# Mutating a nanobody against a Chlorobiaceae nucleotidyltransferase domain protein

The target is a polymerase beta nucleotidyltransferase domain-containing protein from Chlorobiaceae.

Target sequence: METKQNVDQQVRDVLRAHSGITLAILFGSMADGTAGPESDLDLAVYAGRPITAEEKIQLIEELALQIGRPVDLVDMKTAGLPVMEQIFAKGRRIIGSNSLSAALLTRYQIDRADFLPIRQRVLEERRRRWIGA

Starting nanobody, numbered sequentially along the chain: EVQVVESGGGLVQPGGSLRLSCAASGFTSGLSLRAIGWYRQAPGNQHERVAIINRDGGPYYPDSVKGRFTISRDNAKNTGYLQMNSLKSEDTAVYYCAATTFDGRVTIYWGQGTQVTVSS

Predicted starting complex, target first:
């Protein structure tokens, strides 16, 4: 008898075949309970190195086929500060240790603290130039 | 527009076999078929994934069909196949094909479904 799986288990099932991914965090509307029928799956992943374009495409395809929704995949190794803020503020961890998650959060907080004075000056001068990772 | 069309469904007795086809067409320049998935839905249930094959292989099957179903593809024809052997009454469902493309983003295209009925 086949039972309905929740989205967290569906994501874990896909990631089981991708052992290089050591942390995954669901974020966005699927994590905060505001998702509609047309909402994307927003998933952040970490492999300890930048994932390649082909790895990213294959992972997106497998997730999208498993879940039946469009997928927006973020590589935490290369993500910019604004999206990292979303991930840590409202994300739900799917796989990965508490210690790894805490280490990445600490790195983000250090980067944010070092970067905020520069960003505020740039925004005043240029109206909001995007500064990526 | 990319379209996906299933065929090969029908009525078959328990223990029998069917081969489903999933033909993808309508690709614009530079767009190609990537992953192919097969899903089924019996009345009152959510879609169940029954097979996925990536562009470079590596098929996935749930335990309910593993060893009985085989997904394959013919890239020259932009066509995927689902060989279903040792069919059981619980395999009765509408079977849907999904295919992906990549053009800066991954897009899924769903077929209309083909009925498979396993009944004596």
């Amino acid at each position: 008898m086949e039972t309905k799986q929740n989205v967290d288990q569906q994501v874990r099932d896909v990631l089981r075949a991708h052992s290089g991914i050591t942390l995954a965090i669901l974020f966005g509307s699927m994590a905060d309970g505001t998702a509609g029928p047309e909402s994307d799956l927003d998933l952040a992943v970490y492999a300890g190195r930048p994932i390649t374009a082909e790895e990213k495409i294959q992972l997106i395809e497998e997730l999208a086929l498993q879940i039946g929704r469009p997928v927006d995949l973020v590589d935490m190794k290369t993500a910019g500060l604004p999206v990292m803020e979303q991930i840590f503020a409202k994300g739900r961890r799917i796989i990965g240790s508490n210690s790894l998650s805490a280490a990445l959060l600490t790195r983000y907080q250090i980067d944010r603290a070092d970067f905020l004075p520069i960003r505020q000056r740039v925004l005043e001068e240029r109206r909001r130039r995007w500064i990526g990772a | 527009e990319v379209q996906v069309v299933e065929s090969g469904g029908g009525l078959v007795q328990p223990g029998g076999s069917l081969r489903l086809s999933c033909a993808a067409s309508g690709f614009t320049s530079g767009l190609s078929l990537r992953a192919i998935g097969w899903y089924r839905q019996a009345p009152g249930n959510q879609h169940e994934r029954v097979a996925i094959i990536n562009r470079d292989g590596g098929p996935y099957y749930p335990d309910s069909v593993k060893g009985r179903f085989t997904i394959s593809r013919d890239n020259a024809k932009n066509t995927g196949y689902l060989q279903m052997n040792s069919l059981k009454s619980e395999d009765t469902a509408v079977y849907y094909c999904a295919a992906t493309t990549f053009d800066g983003r991954v897009t899924i295209y769903w077929g209309q479904g083909t009925q498979v009925t396993v009944s004596s």

Every structure and binding outcome here is a computational prediction, and none comes from an experiment.

## 1. F102→M

The first variant carries F102→M in CDR3 and ranks lower than the starting design, which is the initial baseline. The binder's F102 rests against target I57, whereas the methionine variant cannot be placed on the target with confidence. Both side chains are hydrophobic, so the difference may lie in shape: a rigid, flat ring probably covers I57 better than a flexible chain does. The mutation is dropped.

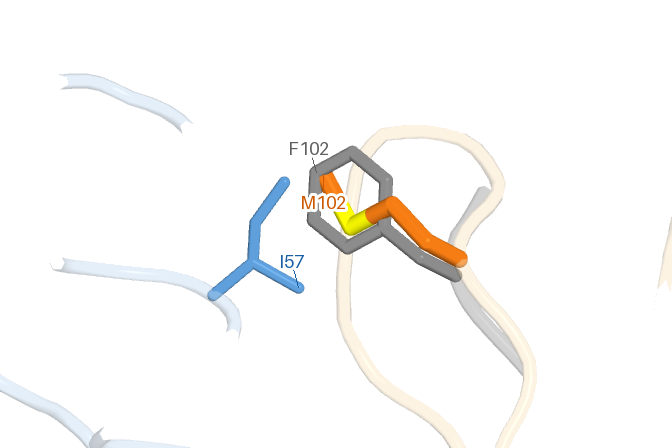
F102→M beside target I57, with the old side chain in gray, the new one in orange and the target in blue. Here and below, any dashes link polar atoms that lie close in one sampled model; the text follows the consensus of the predictions, so the two can differ.

## 2. R55→Y, F102→V and R105→F

Combining R55→Y in CDR2 with F102→V and R105→F in CDR3 is predicted to weaken binding greatly. In the baseline, binder R55 forms a salt bridge with target E54, F102 meets target I57, and R105 has no stable contact. The variant has no reliable binding geometry. Valine may be too short to replace the ring at 102, but the loss cannot be assigned to any one mutation. None is kept.

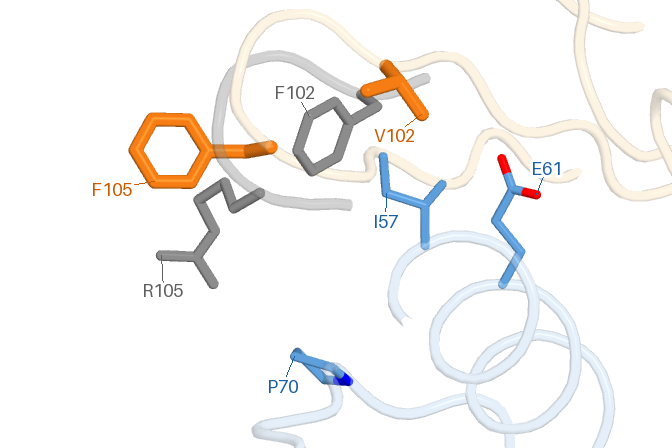
F102→V and R105→F, shown with target I57, E61 and P70.

## 3. G37→Y, R105→V and V106→Y

With G37→Y in CDR1 and R105→V and V106→Y in CDR3, computed binding goes down sharply. Binder G37 only grazes target L65 in the baseline, R105 has no lasting partner, and V106 sits against target I60 and E61. The variant's own contacts are uncertain. Tyrosine is much larger than glycine or valine, so crowding against the target helix or within the nanobody is a plausible cause. The baseline stays.

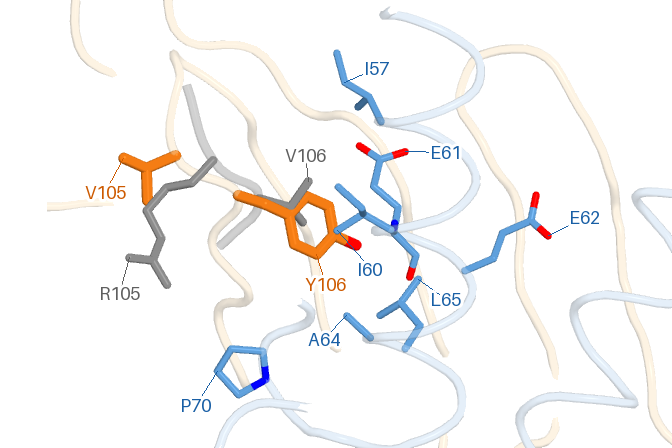
V106→Y and R105→V, overlaid on the baseline pose, with target residues including I60, E61, A64 and L65.

## 4. A35→Y, A98→L and F102→W

This variant joins A35→Y in CDR1 to A98→L and F102→W in CDR3, and it ranks far lower. Beforehand, binder A35 lies against target E61, A98 brushes target L65, and F102 covers target I57. Afterward, no trustworthy arrangement of the complex emerges. Each mutation adds bulk facing the same helix, which suggests limited room there without showing which side chain is responsible. All three are discarded.

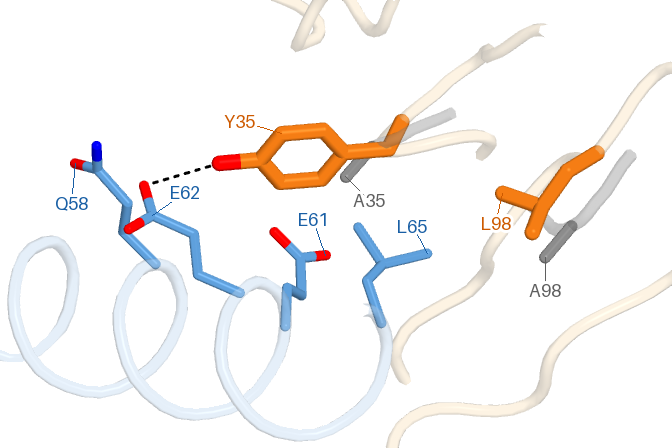
A35→Y and A98→L, shown with target Q58, E61, E62 and L65.

## 5. T100→M

On its own, T100→M in CDR3 is expected to hurt a great deal. Binder T100 hydrogen-bonds to target E61 and fits against both E61 and L65. Threonine suits this mixed surface because it offers a hydroxyl for the carboxylate and a methyl group for nonpolar contact. Methionine is longer and has no hydroxyl, and either difference could explain why the variant finds no convincing placement. T100 stays.

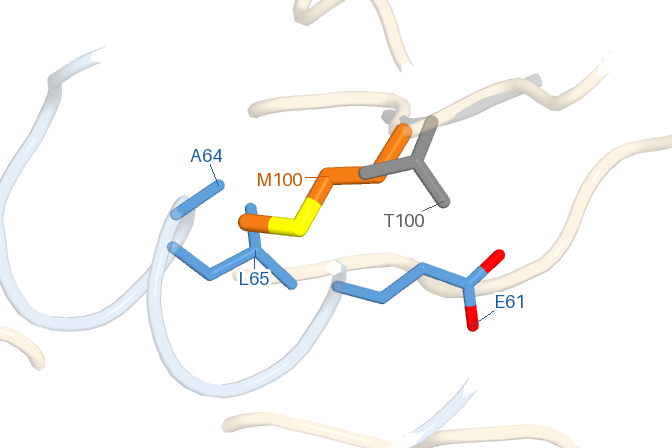
T100→M, overlaid on the baseline pose, with target E61, A64 and L65.

## 6. R34→Y

The CDR1 mutation R34→Y underperforms in silico by a wide margin. Binder R34 forms salt bridges with target E54 and E61 while lying along I57 and E61. The tyrosine variant yields no dependable model of the complex. A neutral ring cannot replace arginine's attraction to these glutamates, so lost charge pairing is the likely reason. The starting design remains the baseline.

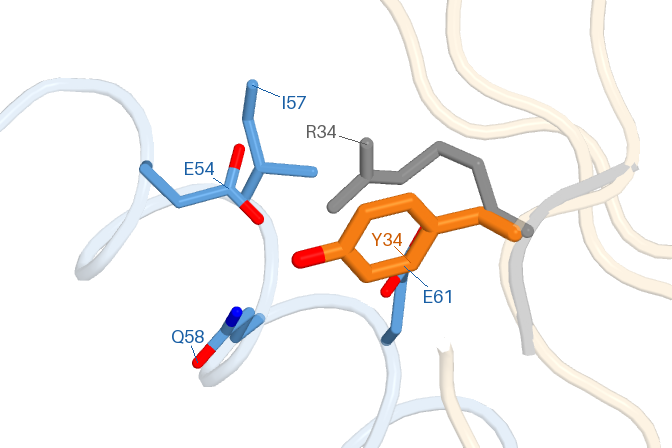
R34→Y, overlaid on the baseline pose, with target E54, I57, Q58 and E61.

## 7. Y60→L

In CDR2, Y60→L is predicted to strengthen binding. The binder's tyrosine leans on target A17 and E62, while leucine meets target V14 instead. A branched aliphatic side chain is a natural partner for valine and may fit this helical patch more comfortably.

Elsewhere, binder framework residue R49 gains contact with target I67 and a hydrogen bond to its backbone, so some of the benefit may arise away from the mutation. This variant becomes the baseline.

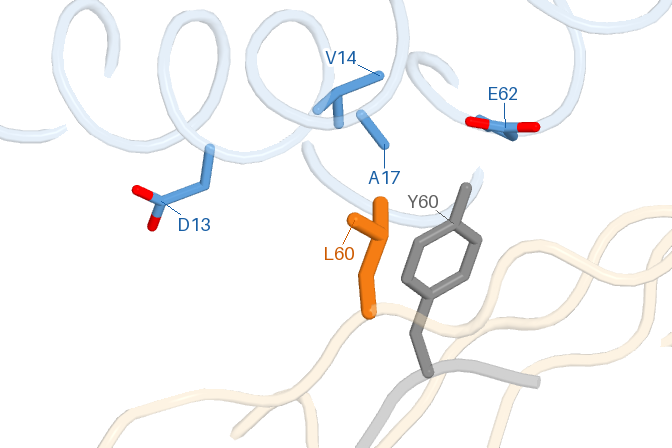
Y60→L, shown with target D13, V14, A17 and E62.

## 8. R55→V

Adding R55→V in CDR2 gives a variant that ranks higher. Although binder R55 forms a salt bridge with target E54 in the starting design, it hardly reaches that residue in the current baseline. Valine settles against target Q58. The trade appears to replace a long, flexible side chain that is doing little with a compact one that makes direct contact.

The gain comes even though binder R34 loses contact with target I57 and binder R49 loses its interactions with target I67. The baseline now carries Y60→L and R55→V.

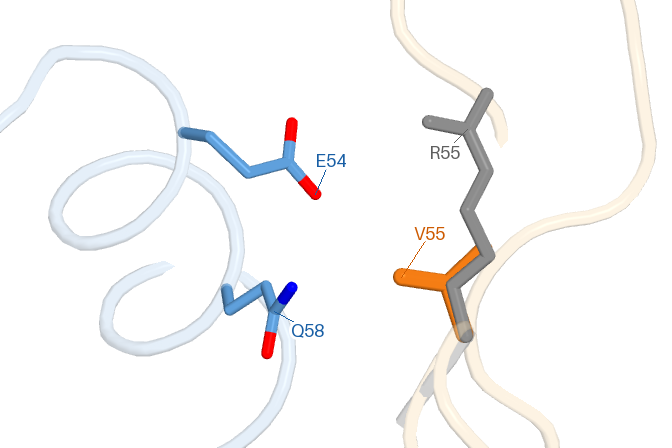
R55→V, shown with target E54 and Q58.

## 9. D56→N

Computed binding is essentially unchanged by D56→N in CDR2. Binder D56 hydrogen-bonds to target Q58, while the similarly sized but neutral asparagine only skims it. That bond may contribute little, or removing a negative charge near an acidic helix may offset its loss. The baseline keeps D56.

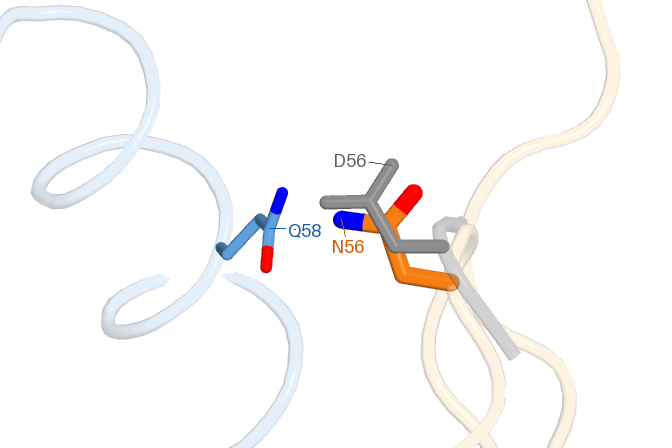
D56→N, shown with target Q58.

## 10. R34→Y

When R34→Y in CDR1 is made on the updated baseline, computed binding drops steeply. Here binder R34 no longer rests on target I57, but it retains its salt bridges with E54 and E61. Once again the tyrosine variant cannot be positioned reliably. A large loss with or without the I57 contact supports the inference that pairing with the glutamates is what matters. R34 is retained.

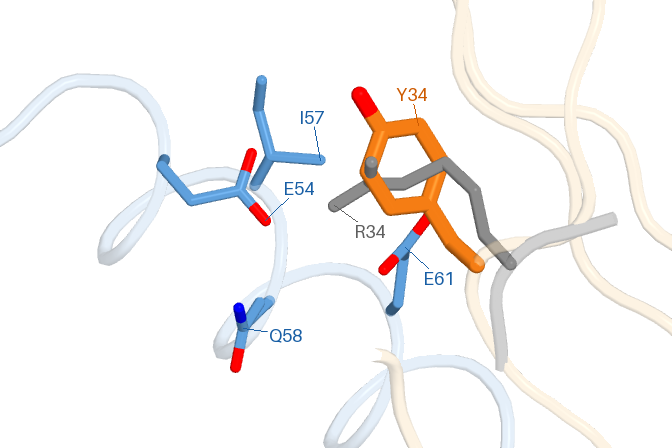
R34→Y, overlaid on the current baseline's pose, with target E54, I57, Q58 and E61.

## 11. T101→L

The variant with T101→L in CDR3 ranks about level with the baseline. Binder T101 makes only glancing contact with target E61, and leucine finds no consistent partner. Extra hydrophobic surface presumably offers little when it does not meet the target, even next to a position as sensitive as binder T100. The mutation is not carried forward.

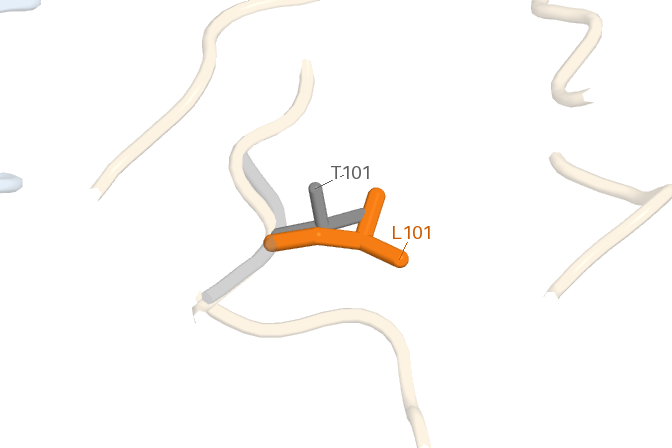
T101→L, with no target residue near enough to be drawn.

## 12. I36→M, D56→N and P59→T

Together, I36→M in CDR1 and D56→N and P59→T in CDR2 outperform the baseline in silico. The contacts at these binder positions do not explain why. M36 grazes target L65 as isoleucine does, N56 hydrogen-bonds to target Q58 as aspartate does, and position 59 has no stable contact before or after.

Elsewhere, binder R34 regains target I57 and binder R49 regains contact with target I67, which could reflect a subtle adjustment in how the nanobody sits. D56→N is neutral alone, so the gain probably involves the other mutations or their combination. All three enter the baseline.

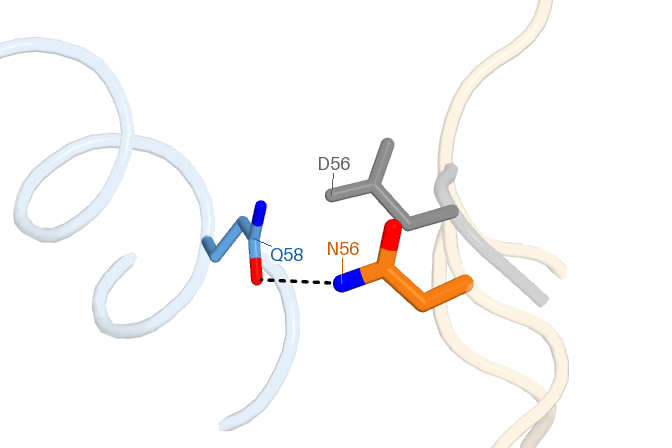
D56→N, shown with target Q58.

## 13. I52→L

I52→L in CDR2 is expected neither to help nor to hurt appreciably. The binder's isoleucine contacts target L65 and Q66, while leucine contacts E62 and L65. Binder R34 also slips away from target I57. The two isomers each supply a similar hydrophobic surface to L65, which may be why the exchange is tolerated. The baseline keeps I52.

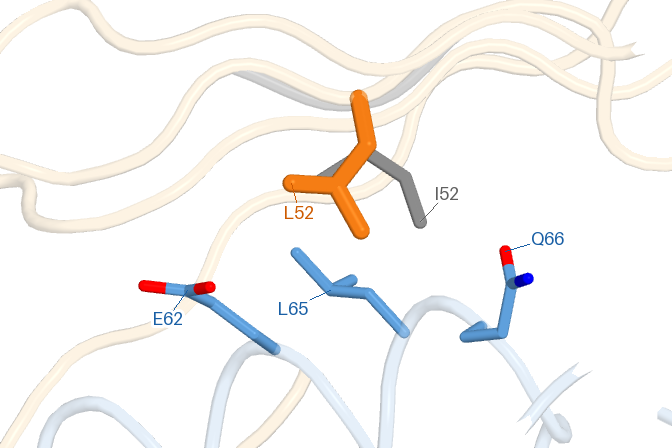
I52→L, shown with target E62, L65 and Q66.

## 14. N54→I, L60→W and T100→S

A variant with N54→I and L60→W in CDR2 and T100→S in CDR3 ranks far lower. Binder I54 still touches target E62 but cannot make asparagine's hydrogen bond to it. Binder L60 lies against target D13 and V14, whereas tryptophan contacts Q66 instead. Binder S100 preserves the hydrogen bond to target E61 but, lacking threonine's methyl group, no longer meets L65. Binder V55 also loses target Q58.

Any of these losses could contribute, and no variant separates them. The baseline is unchanged.

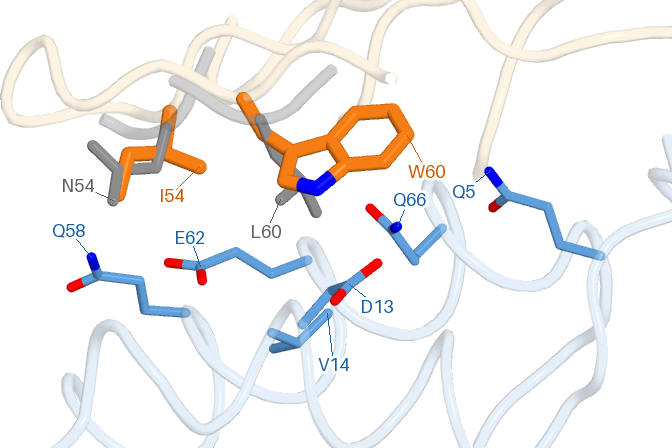
L60→W and N54→I, shown with target residues including D13, V14, E62 and Q66.

## 15. I52→N, N54→H and I108→Y

Making I52→N and N54→H in CDR2 along with I108→Y in CDR3 is predicted to weaken binding severely. In the baseline, binder I52 contacts target L65 and Q66, N54 hydrogen-bonds to target E62, and I108 nestles against target A64 and L65. The variant's placement is too uncertain to read new contacts. A polar amide beside L65, altered hydrogen-bond geometry at E62 and a large ring near A64 are all possible causes. None of the mutations is kept.

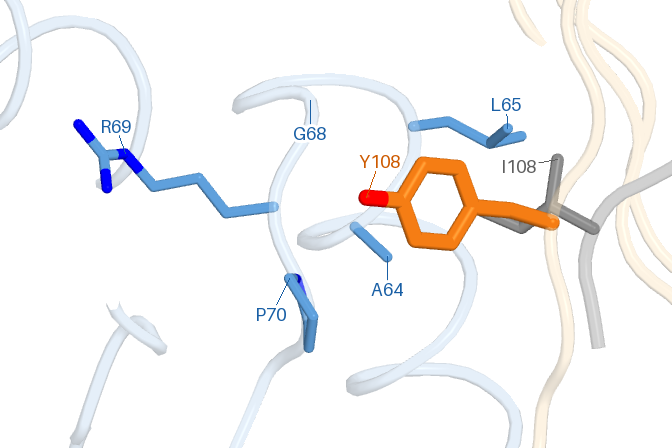
I108→Y, shown with target A64, L65, G68, R69 and P70.

## The resulting design

The best design overall is variant 12, which carries I36→M, R55→V, D56→N, P59→T and Y60→L. It ranks far higher than the starting nanobody, and its interface is predicted with moderate confidence.

Final sequence: EVQVVESGGGLVQPGGSLRLSCAASGFTSGLSLRAMGWYRQAPGNQHERVAIINVNGGTLYPDSVKGRFTISRDNAKNTGYLQMNSLKSEDTAVYYCAATTFDGRVTIYWGQGTQVTVSS

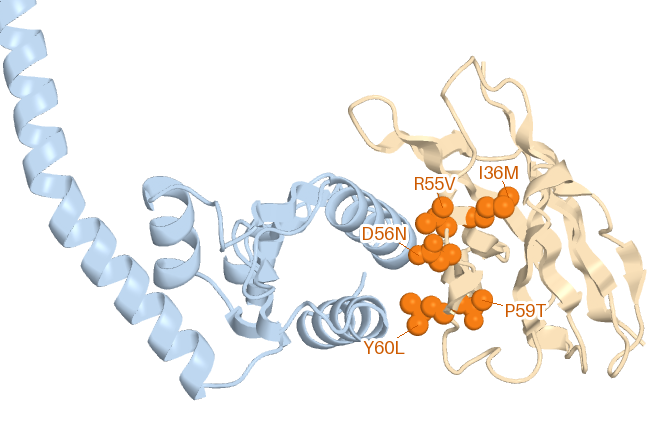
The whole final complex, with the target in pale blue, the binder in pale orange and the side chains that differ from the start as orange spheres.

## What this target wants from a binder

The predictions favor a binder that matches both the acidic and the hydrophobic parts of the target's helical stretch from E54 to I67. Single mutations give the clearest support to arginine at binder position 34 for target E54 and E61, threonine at 100 for target E61 and L65, and phenylalanine at 102 for target I57.

Around target L65, the modelled interface uses binder Y39, I108 and an aliphatic residue at 52, where isoleucine and leucine perform alike. Binder A35 and V106 lie against target E61, N54 hydrogen-bonds to target E62, and framework R49 and Q46 reach the target backbone at Q66 and M1, although none of these five is tested alone.

The predicted gains that can be traced to single mutations come from compact aliphatic side chains in CDR2: valine at 55 against target Q58 and leucine at 60 against target V14. Binder position 56 accepts aspartate or asparagine, while M36 and T59 are supported only as part of a combination.

The predictions argue against replacing the binder's charged R34 with a neutral ring and against putting methionine at 100 or 102. More tentatively, because those mutations come in groups, they disfavor giving up the hydrogen bond to target E62 or crowding the helix with large aromatic residues at binder positions 35, 37, 106 and 108.